# Substitutions in a nanobody against a MoaD/ThiS family protein

Target, a MoaD/ThiS family protein from Rheinheimera: MNQAPVTEVLFFASLREAMQIGNLKLTLTKPVEVKDLILMIAGQSALFAAALTERELLVAINEQLASQQSMVQPGDTIALFPPVTGG

Starting nanobody, numbered sequentially along the chain: QVQLQESGGGLVQAGGSLRLSCAASGTTISNDLLGWYRQAPGKEREFVATIISSGVTNYADSVKGRFTISRDNAKNTVYLQMNSLKPEDTAVYYCAVIRRRPKITAYWGQGTQVTVSS

Predicted starting complex, target first:
């Protein structure tokens, strides 16, 4: 039978280290803004909440740079990564 | 002040149902992530269910299909319907309001005990 598509969130650089995982899979029932997706992940554990609040996060949706107000569709692949320091 | 008051806990036999309620004051829940969490004796607090403002829900694998989170914005209240309860669901259940600001901040209730006898 049909299942809701899997939405995958990838964590890179120091965010990946802080999260202690490289990816997380969610089943979304409808579109959500990136900021709400981040909040949903943060709500899963204190470790995730701490990791996601350390720095501002940049986001790509399906390998294209996006914003925290961008919409995530069920089945999208989202990459989260911290901004590069030094600039 | 954000204040959260849980109710609806109690003793129930395995296979039974309970409905938890969490009334919020000092904030409007319509714009936040709302969640239920639980802590069993000797274990860390774990995620149970969340709902965001758009109505999208997320559940721990251990409760998926048995528990339903919902909210009533007019009553500023979040609910957890717990069906097909198992002894391993025994825990103190906490509701939380999680706000996005420059920094994610969680506000917690005092908890309500749920005990499921075998």
């Amino acid at each position: 039978m049909n299942q809701a598509p899997v939405t995958e969130v990838l964590f890179f650089a120091s965010l990946r280290e802080a999260m202690q995982i490289g990816n997380l899979k969610l089943t979304l029932t409808k579109p959500v803004e990136v900021k709400d997706l981040i909040l949903m992940i943060a709500g899963q554990s204190a470790l995730f909440a701490a990791a996601l609040t350390e720095r501002e996060l940049l986001v790509a949706i399906n390998e294209q740079l996006a914003s925290q107000q961008s919409m995530v569709q069920p089945g999208d692949t989202i990459a989260l990564f911290p901004p590069v320091t030094g600039g | 002040q954000v204040q959260l008051q849980e109710s609806g806990g109690g003793l129930v036999q395995a296979g039974g149902s309970l409905r938890l309620s969490c009334a919020a004051s000092g904030t409007t829940i319509s714009n936040d992530l709302l969640g239920w969490y639980r802590q069993a004796p000797g274990k860390e607090r774990e995620f149970v269910a969340t709902i965001i403002s758009s109505g999208v829900t997320n559940y721990a694998d251990s409760v998926k299909g048995r528990f339903t989170i919902s909210r009533d914005n007019a009553k500023n209240t979040v609910y957890l319907q717990m069906n097909s309860l198992k002894p391993e669901d025994t825990a103190v259940y906490y509701c939380a309001v999680i706000r996005r600001r420059p920094k994610i901040t969680a506000y917690w209730g005092q908890g309500t005990q749920v005990t499921v006898s075998s």

All structures and binding effects here were computed rather than measured, and they may be mistaken.

## 1. R99K

Judged against the starting design, R99K conferred no appreciable change in predicted binding. Neither arginine nor lysine at this CDR3 position made a lasting contact with the target, and the exchange preserved the positive charge. Arg99 was retained.

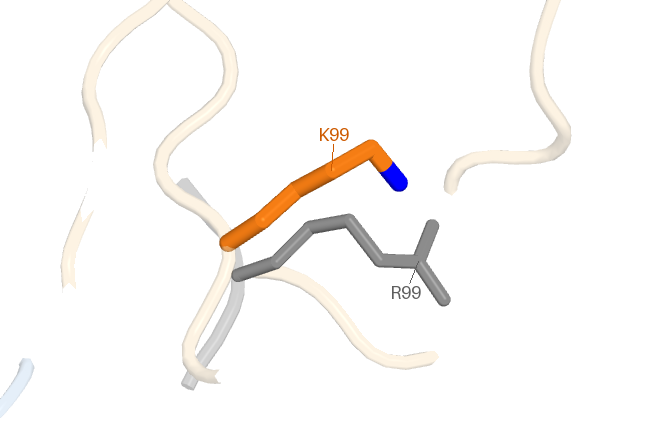
R99K, with the old side chain in gray and the new one in orange; target residues, blue in the close-ups, are too distant to appear here. Each close-up shows one of several predicted models, with close polar atoms joined by dashes; only those that persist from model to model count as bonds in the text.

## 2. T57Y

Under T57Y, the modelled interface became weaker. The binder's Thr57, in CDR2, had only grazed the target's Met40. A bulky aromatic ring may have been hard to accommodate, but the mutant could not be placed reliably on the target, so the cause remained uncertain. Thr57 stayed.

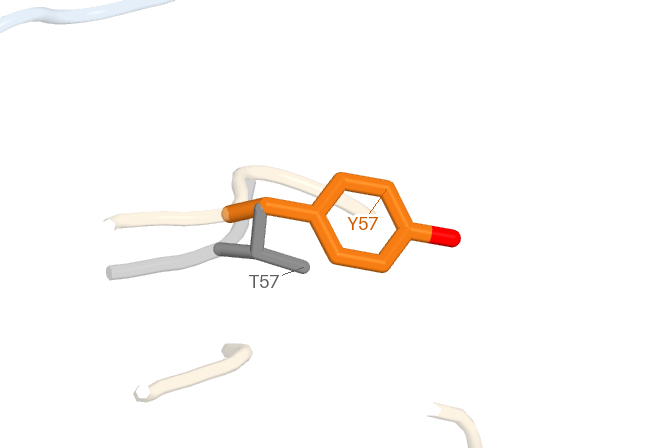
T57Y, with no target residue near enough to be drawn.

## 3. L33A+R100L

Given L33A+R100L, the nanobody was expected to bind the target less well. Its CDR1 residue Leu33 had rested against the target's Leu39 and Met40, and its CDR3 residue Arg100 against the target's Lys35. The mutant lost nonpolar bulk at one site and a positive charge at the other. It yielded no dependable binding geometry, and the two effects could not be separated. Both substitutions were discarded.

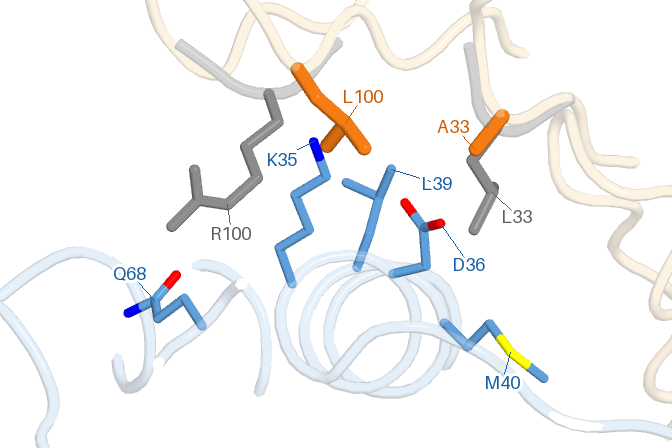
L33A+R100L overlaid on the earlier design's pose, with target residues Lys35, Asp36, Leu39, Met40 and Gln68.

## 4. N58L

In the N58L mutant, predicted recognition of the target was greatly improved over the starting design. In CDR2, Asn58 had lain against the target's Met40. Leucine kept that contact and also reached Leu26 on a target strand. Replacing a polar amide with a hydrocarbon of similar size probably suited these two greasy side chains.

Elsewhere, the binder's Lys64 gained a hydrogen bond to the target's Thr27, while its Ile104 left the target's Ala42. The binder's Arg100 traded packing against the target's Lys35 for a hydrogen bond to that residue's backbone, met Leu39 and formed a salt bridge with Asp36. This mutant became the best design so far.

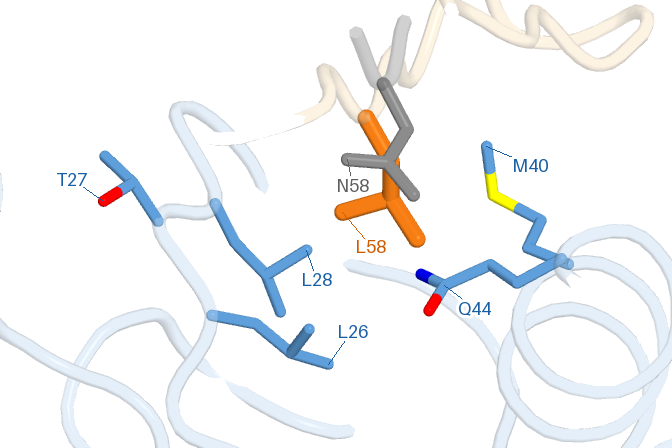
N58L beside target residues Leu26, Thr27, Leu28, Met40 and Gln44.

## 5. I52V+T57A+R100L

Relative to the best design so far, I52V+T57A+R100L conferred sharply diminished predicted binding. In CDR2, Val52 kept isoleucine's contacts with the target's Asp36 and Met40, and Ala57 remained peripheral. Leu100 lay against the target's Leu39 and Thr53 but could reproduce neither arginine's hydrogen bond nor its salt bridge.

Hydrogen bonds from the binder's Ser54 and Lys64 to the target's Lys30 and Thr27 also disappeared. These polar losses may have contributed, although no single substitution could be blamed. The mutant was dropped.

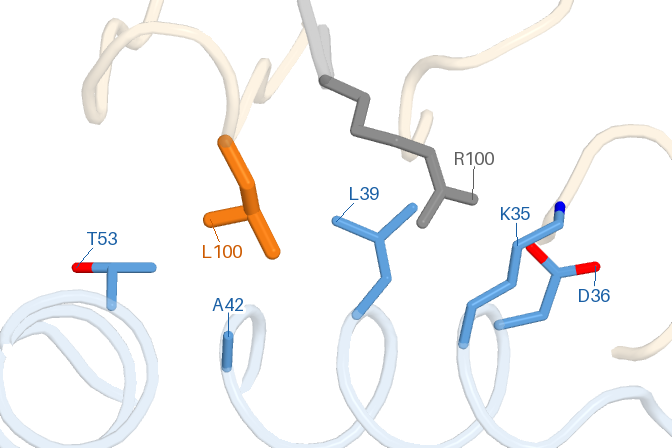
R100L among target residues Lys35, Asp36, Leu39, Ala42 and Thr53.

## 6. L58V+R100Y

With L58V+R100Y, the computed interface became much weaker. The shorter Val58 still touched the target's Met40 but no longer reached Leu26. Tyr100 lay against the target's Lys35 and Leu39 and hydrogen-bonded to Gln68, giving up arginine's polar links to Lys35 and Asp36. The binder's Lys64 also lost its hydrogen bond. The result was consistent with position 58 needing leucine's reach, though either substitution could have been responsible. Neither was kept.

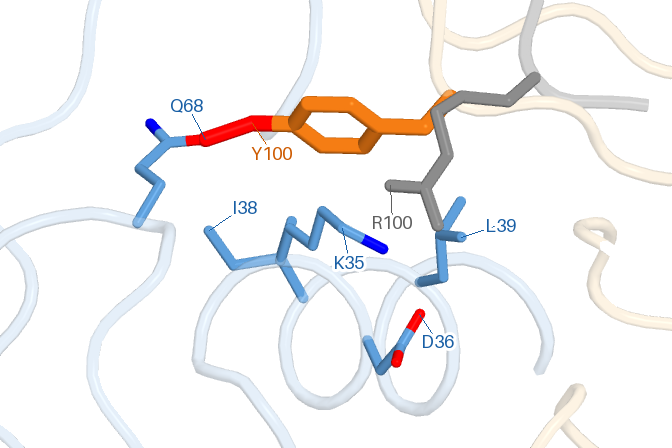
R100Y with target residues Lys35, Asp36, Ile38, Leu39 and Gln68.

## 7. L58A+I104V

Carrying L58A+I104V, the nanobody was predicted to bind far worse. Leu58 had spanned the target's Leu26 and Met40, while Ile104 in CDR3 had covered the target's Leu39 and Thr53. Both substitutions removed hydrocarbon from contact sites, plausibly loosening the fit, but no trustworthy arrangement of the complex emerged to confirm this. Leu58 and Ile104 remained.

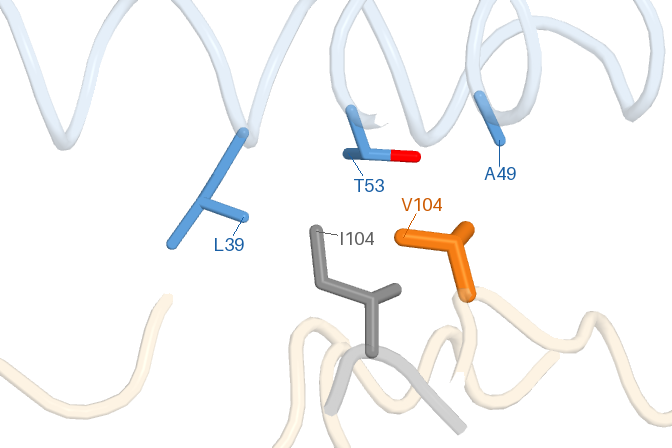
I104V near target residues Leu39, Ala49 and Thr53.

## 8. L33I+I98T+R100D

In the L33I+I98T+R100D mutant, modelled recognition was far poorer than in the best design so far. The binder's Leu33 had contacted the target's Leu39 and Met40, and Ile98 in CDR3 had brushed the target's Leu39 and Gly43. Aspartate at position 100 put a negative charge where arginine had paired with the target's Asp36. Repulsion was thus one possibility, but the mutant's placement was too uncertain to distinguish it from altered packing. All three substitutions were set aside.

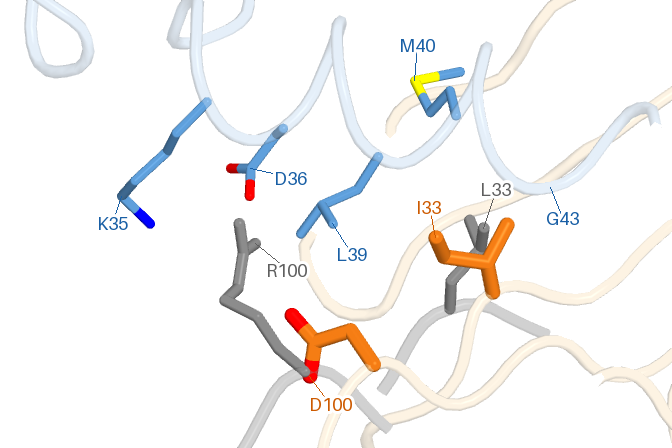
L33I and R100D with target residues Lys35, Asp36, Leu39, Met40 and Gly43.

## 9. T57A+P102G+A106Y

Judged against the best design so far, T57A+P102G+A106Y conferred improved predicted binding. Ala57, like threonine, only skimmed the target's Thr27 and Met40. In CDR3, Pro102 and Ala106 had made no persistent contact. Gly102 now lightly touched the target's Thr53, and Tyr106 hydrogen-bonded to the backbone of the target's Gly43.

Glycine may have let the loop settle differently, and tyrosine could reach a helix backbone left accessible by Gly43's lack of a side chain. Neither contribution was isolated. The binder's Arg100 and Ile104 gained contacts with the target's Thr53 and Ala42, respectively. Arg100 also lost its hydrogen bond and salt bridge, suggesting that these were dispensable. All three substitutions were carried forward.

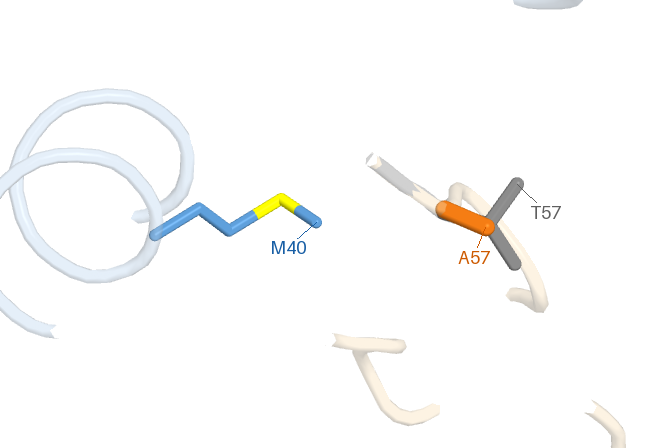
T57A next to the target's Met40.

## 10. L58Y

Under L58Y, the predicted interface became much weaker. Tyrosine preserved leucine's contacts with the target's Leu26 and Met40, and both touched and hydrogen-bonded to Gln44. Farther away, however, the binder's Tyr106 lost its bond to the target's Gly43, and Arg100 and Ile104 parted from the target's Thr53 and Ala42. New packing against the target's Val32 and Leu39 did not compensate. The larger ring may have fitted less comfortably despite its extra contacts. Leu58 was retained.

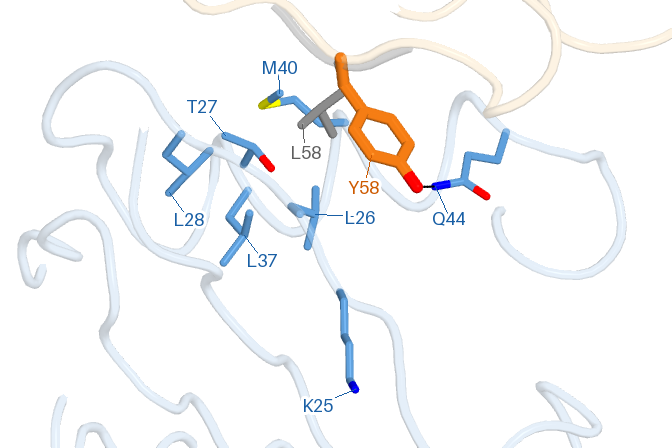
L58Y among target residues including Leu26, Leu28, Met40 and Gln44.

## 11. S54N+K103R

Given S54N+K103R, the nanobody was expected to bind better than the best design so far. In CDR2, Asn54 preserved the backbone hydrogen bond that Ser54 had made to the target's Lys30 and added a bond to the backbone of Pro31. The binder's Ile52 and Val56 settled against Val32 in the same target loop, although Val56 left Met40.

Position 103 in CDR3 made no sustained contact as lysine or arginine. The longer polar side chain at 54 was therefore the likelier contributor, though it was not tested alone. Both substitutions were adopted.

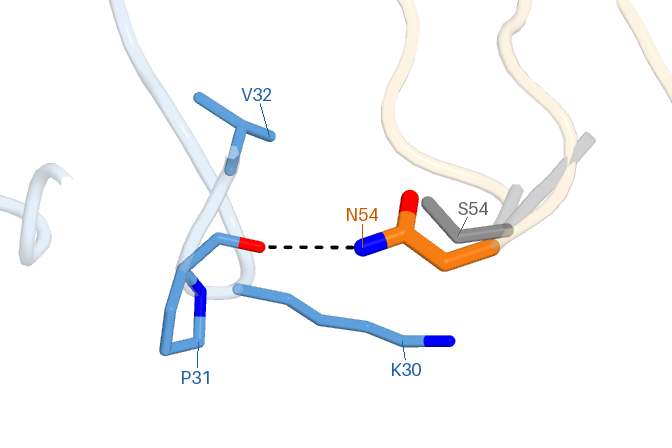
S54N alongside target residues Lys30, Pro31 and Val32.

## 12. A57K+R100P

In the A57K+R100P mutant, computed recognition was much poorer than in the best design so far. Lys57 stayed as marginal as alanine, while Pro100 contacted the target's Leu39 in place of arginine's partner, Thr53. The binder's Ile52 and Val56 both lost the target's Val32, with Val56 returning to Met40. Proline may have constrained CDR3 unfavorably, but its effect was inseparable from that of the lysine. Neither was carried forward.

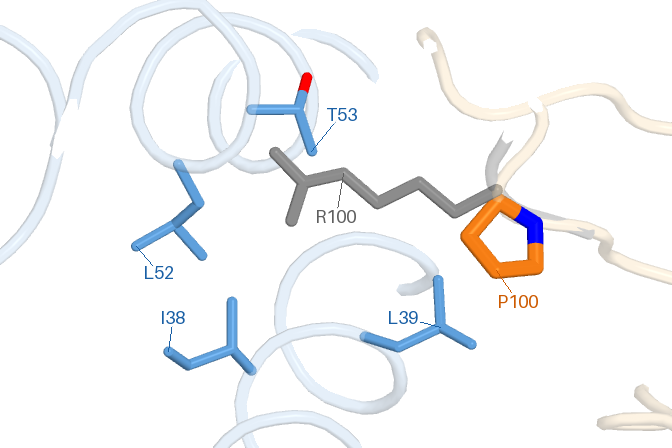
R100P with target residues Ile38, Leu39, Leu52 and Thr53.

## 13. L58Y

Compared with the best design so far, which now contained Asn54 and Arg103, L58Y conferred diminished predicted binding. Tyr58 again touched the target's Leu26, Met40 and Gln44, this time without a hydrogen bond. No contacts were lost elsewhere, so the contacts alone did not explain the decline. Leu58 stayed.

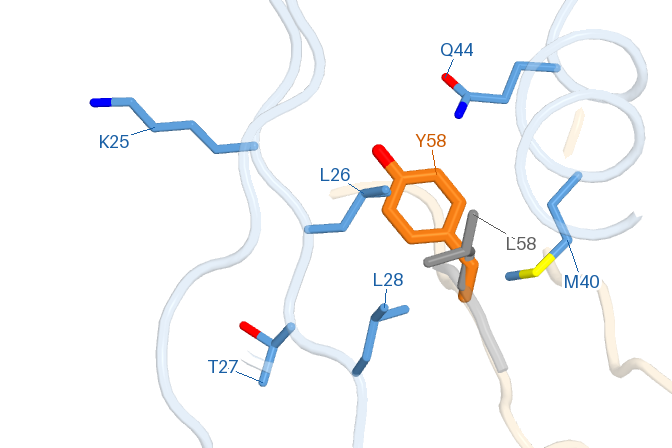
L58Y with target residues including Leu26, Thr27, Met40 and Gln44.

## 14. L33A

Under L33A, the modelled interface became neither appreciably stronger nor weaker. Ala33 kept leucine's contact with the target's Leu39 but lost Met40. The binder's Thr50 moved against Met40, and its framework residues Tyr37 and Phe47 against the target's Gly43, possibly making up the difference. This hinted that R100L had mattered in mutant 3, although that background was different. With no gain, Leu33 was retained.

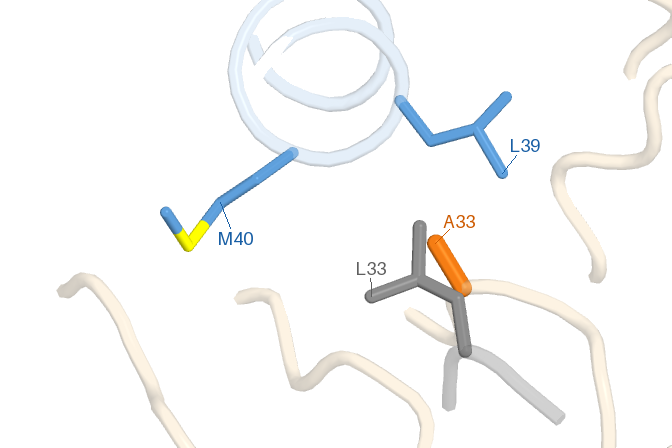
L33A facing target residues Leu39 and Met40.

## 15. L33N+I52P+N54S

With L33N+I52P+N54S, the nanobody was predicted to bind far worse. Asn33 still touched the target's Leu39 and bonded to the backbone of Asp36, but lost Met40. Pro52 kept the target's Met40 while exchanging Val32 for Asp36. Ser54 merely skimmed the target's Pro31 and Val32, leaving no hydrogen bonds to that loop.

Serine had bonded to the target's Lys30 in earlier designs, so proline may have reshaped CDR2, though the substitutions were not separated. The mutant was discarded.

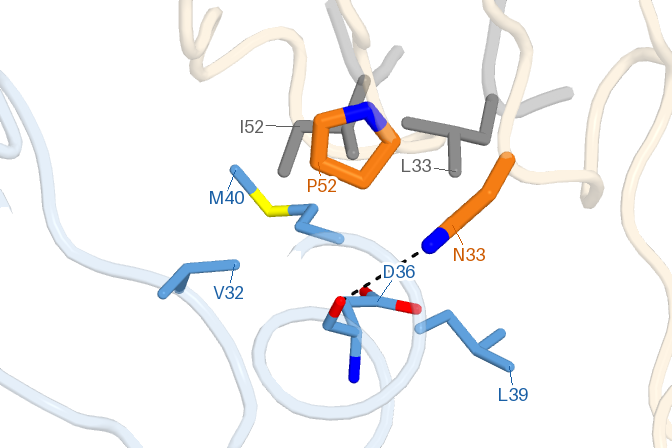
L33N and I52P with target residues Val32, Asp36, Leu39 and Met40.

## 16. N54Y+L58Y

In the N54Y+L58Y mutant, predicted recognition was poorer than in the best design so far. Tyr54 gave up the bonds to the target's Lys30 and Pro31, instead lying against Val32 and Asp36 and hydrogen-bonding to Asp36 and the Glu33 backbone. Tyr58 again added packing and a hydrogen bond with the target's Gln44. Because L58Y alone had already been unfavorable, the effect of N54Y remained unclear. Neither was kept.

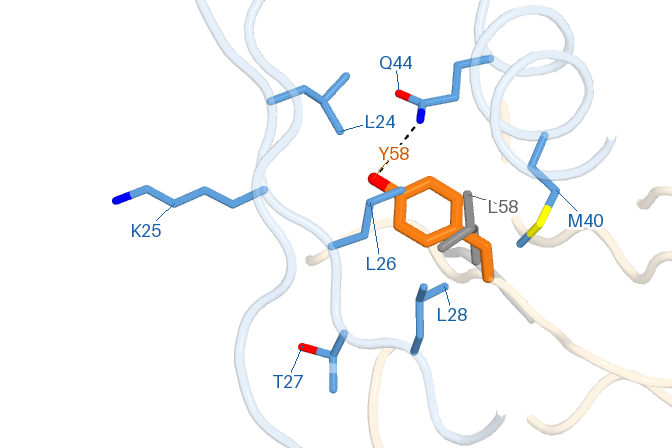
L58Y near target residues including Leu24, Leu26, Met40 and Gln44.

## The final design

The best design overall was mutant 11, carrying S54N+T57A+N58L+P102G+K103R+A106Y. It was predicted to bind far better than the starting nanobody, with a confidently modelled interface.

Final sequence: QVQLQESGGGLVQAGGSLRLSCAASGTTISNDLLGWYRQAPGKEREFVATIISNGVALYADSVKGRFTISRDNAKNTVYLQMNSLKPEDTAVYYCAVIRRRGRITYYWGQGTQVTVSS

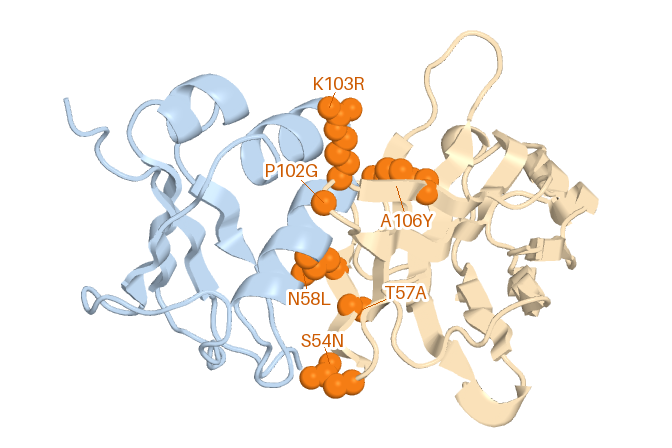
The final complex, with the target in pale blue, the binder in pale orange and side chains that differ from the start as orange spheres.

## What the predictions favored

The predictions favored nonpolar coverage of the target's helical residues Leu39 and Met40 and their neighbors. The clearest preference was for leucine at binder position 58, bridging the target's Leu26 and Met40. Asparagine and tyrosine fared worse there, as did combinations containing valine or alanine. The binder's Ile52 and Val56 covered the target's Val32, and its Ile104 covered Leu39, Ala42, Ala49 and Thr53. Leu33 also contacted the helix, but alanine could replace it late in the series.

Around this core, the favored design bonded to the target's backbone: Asn54 to Lys30 and Pro31, and Tyr37 and Tyr106 to Gly43. Framework Phe47 rested against the target's Gln44. Small residues at binder positions 57 and 102 accompanied a gain, and position 99 accepted either arginine or lysine.

The predictions argued against tyrosine at 57 or 58 and, less directly, against proline at 52 or replacing Arg100, changes tried only in combinations that lost ground. Extra contacts alone did not ensure better predicted binding.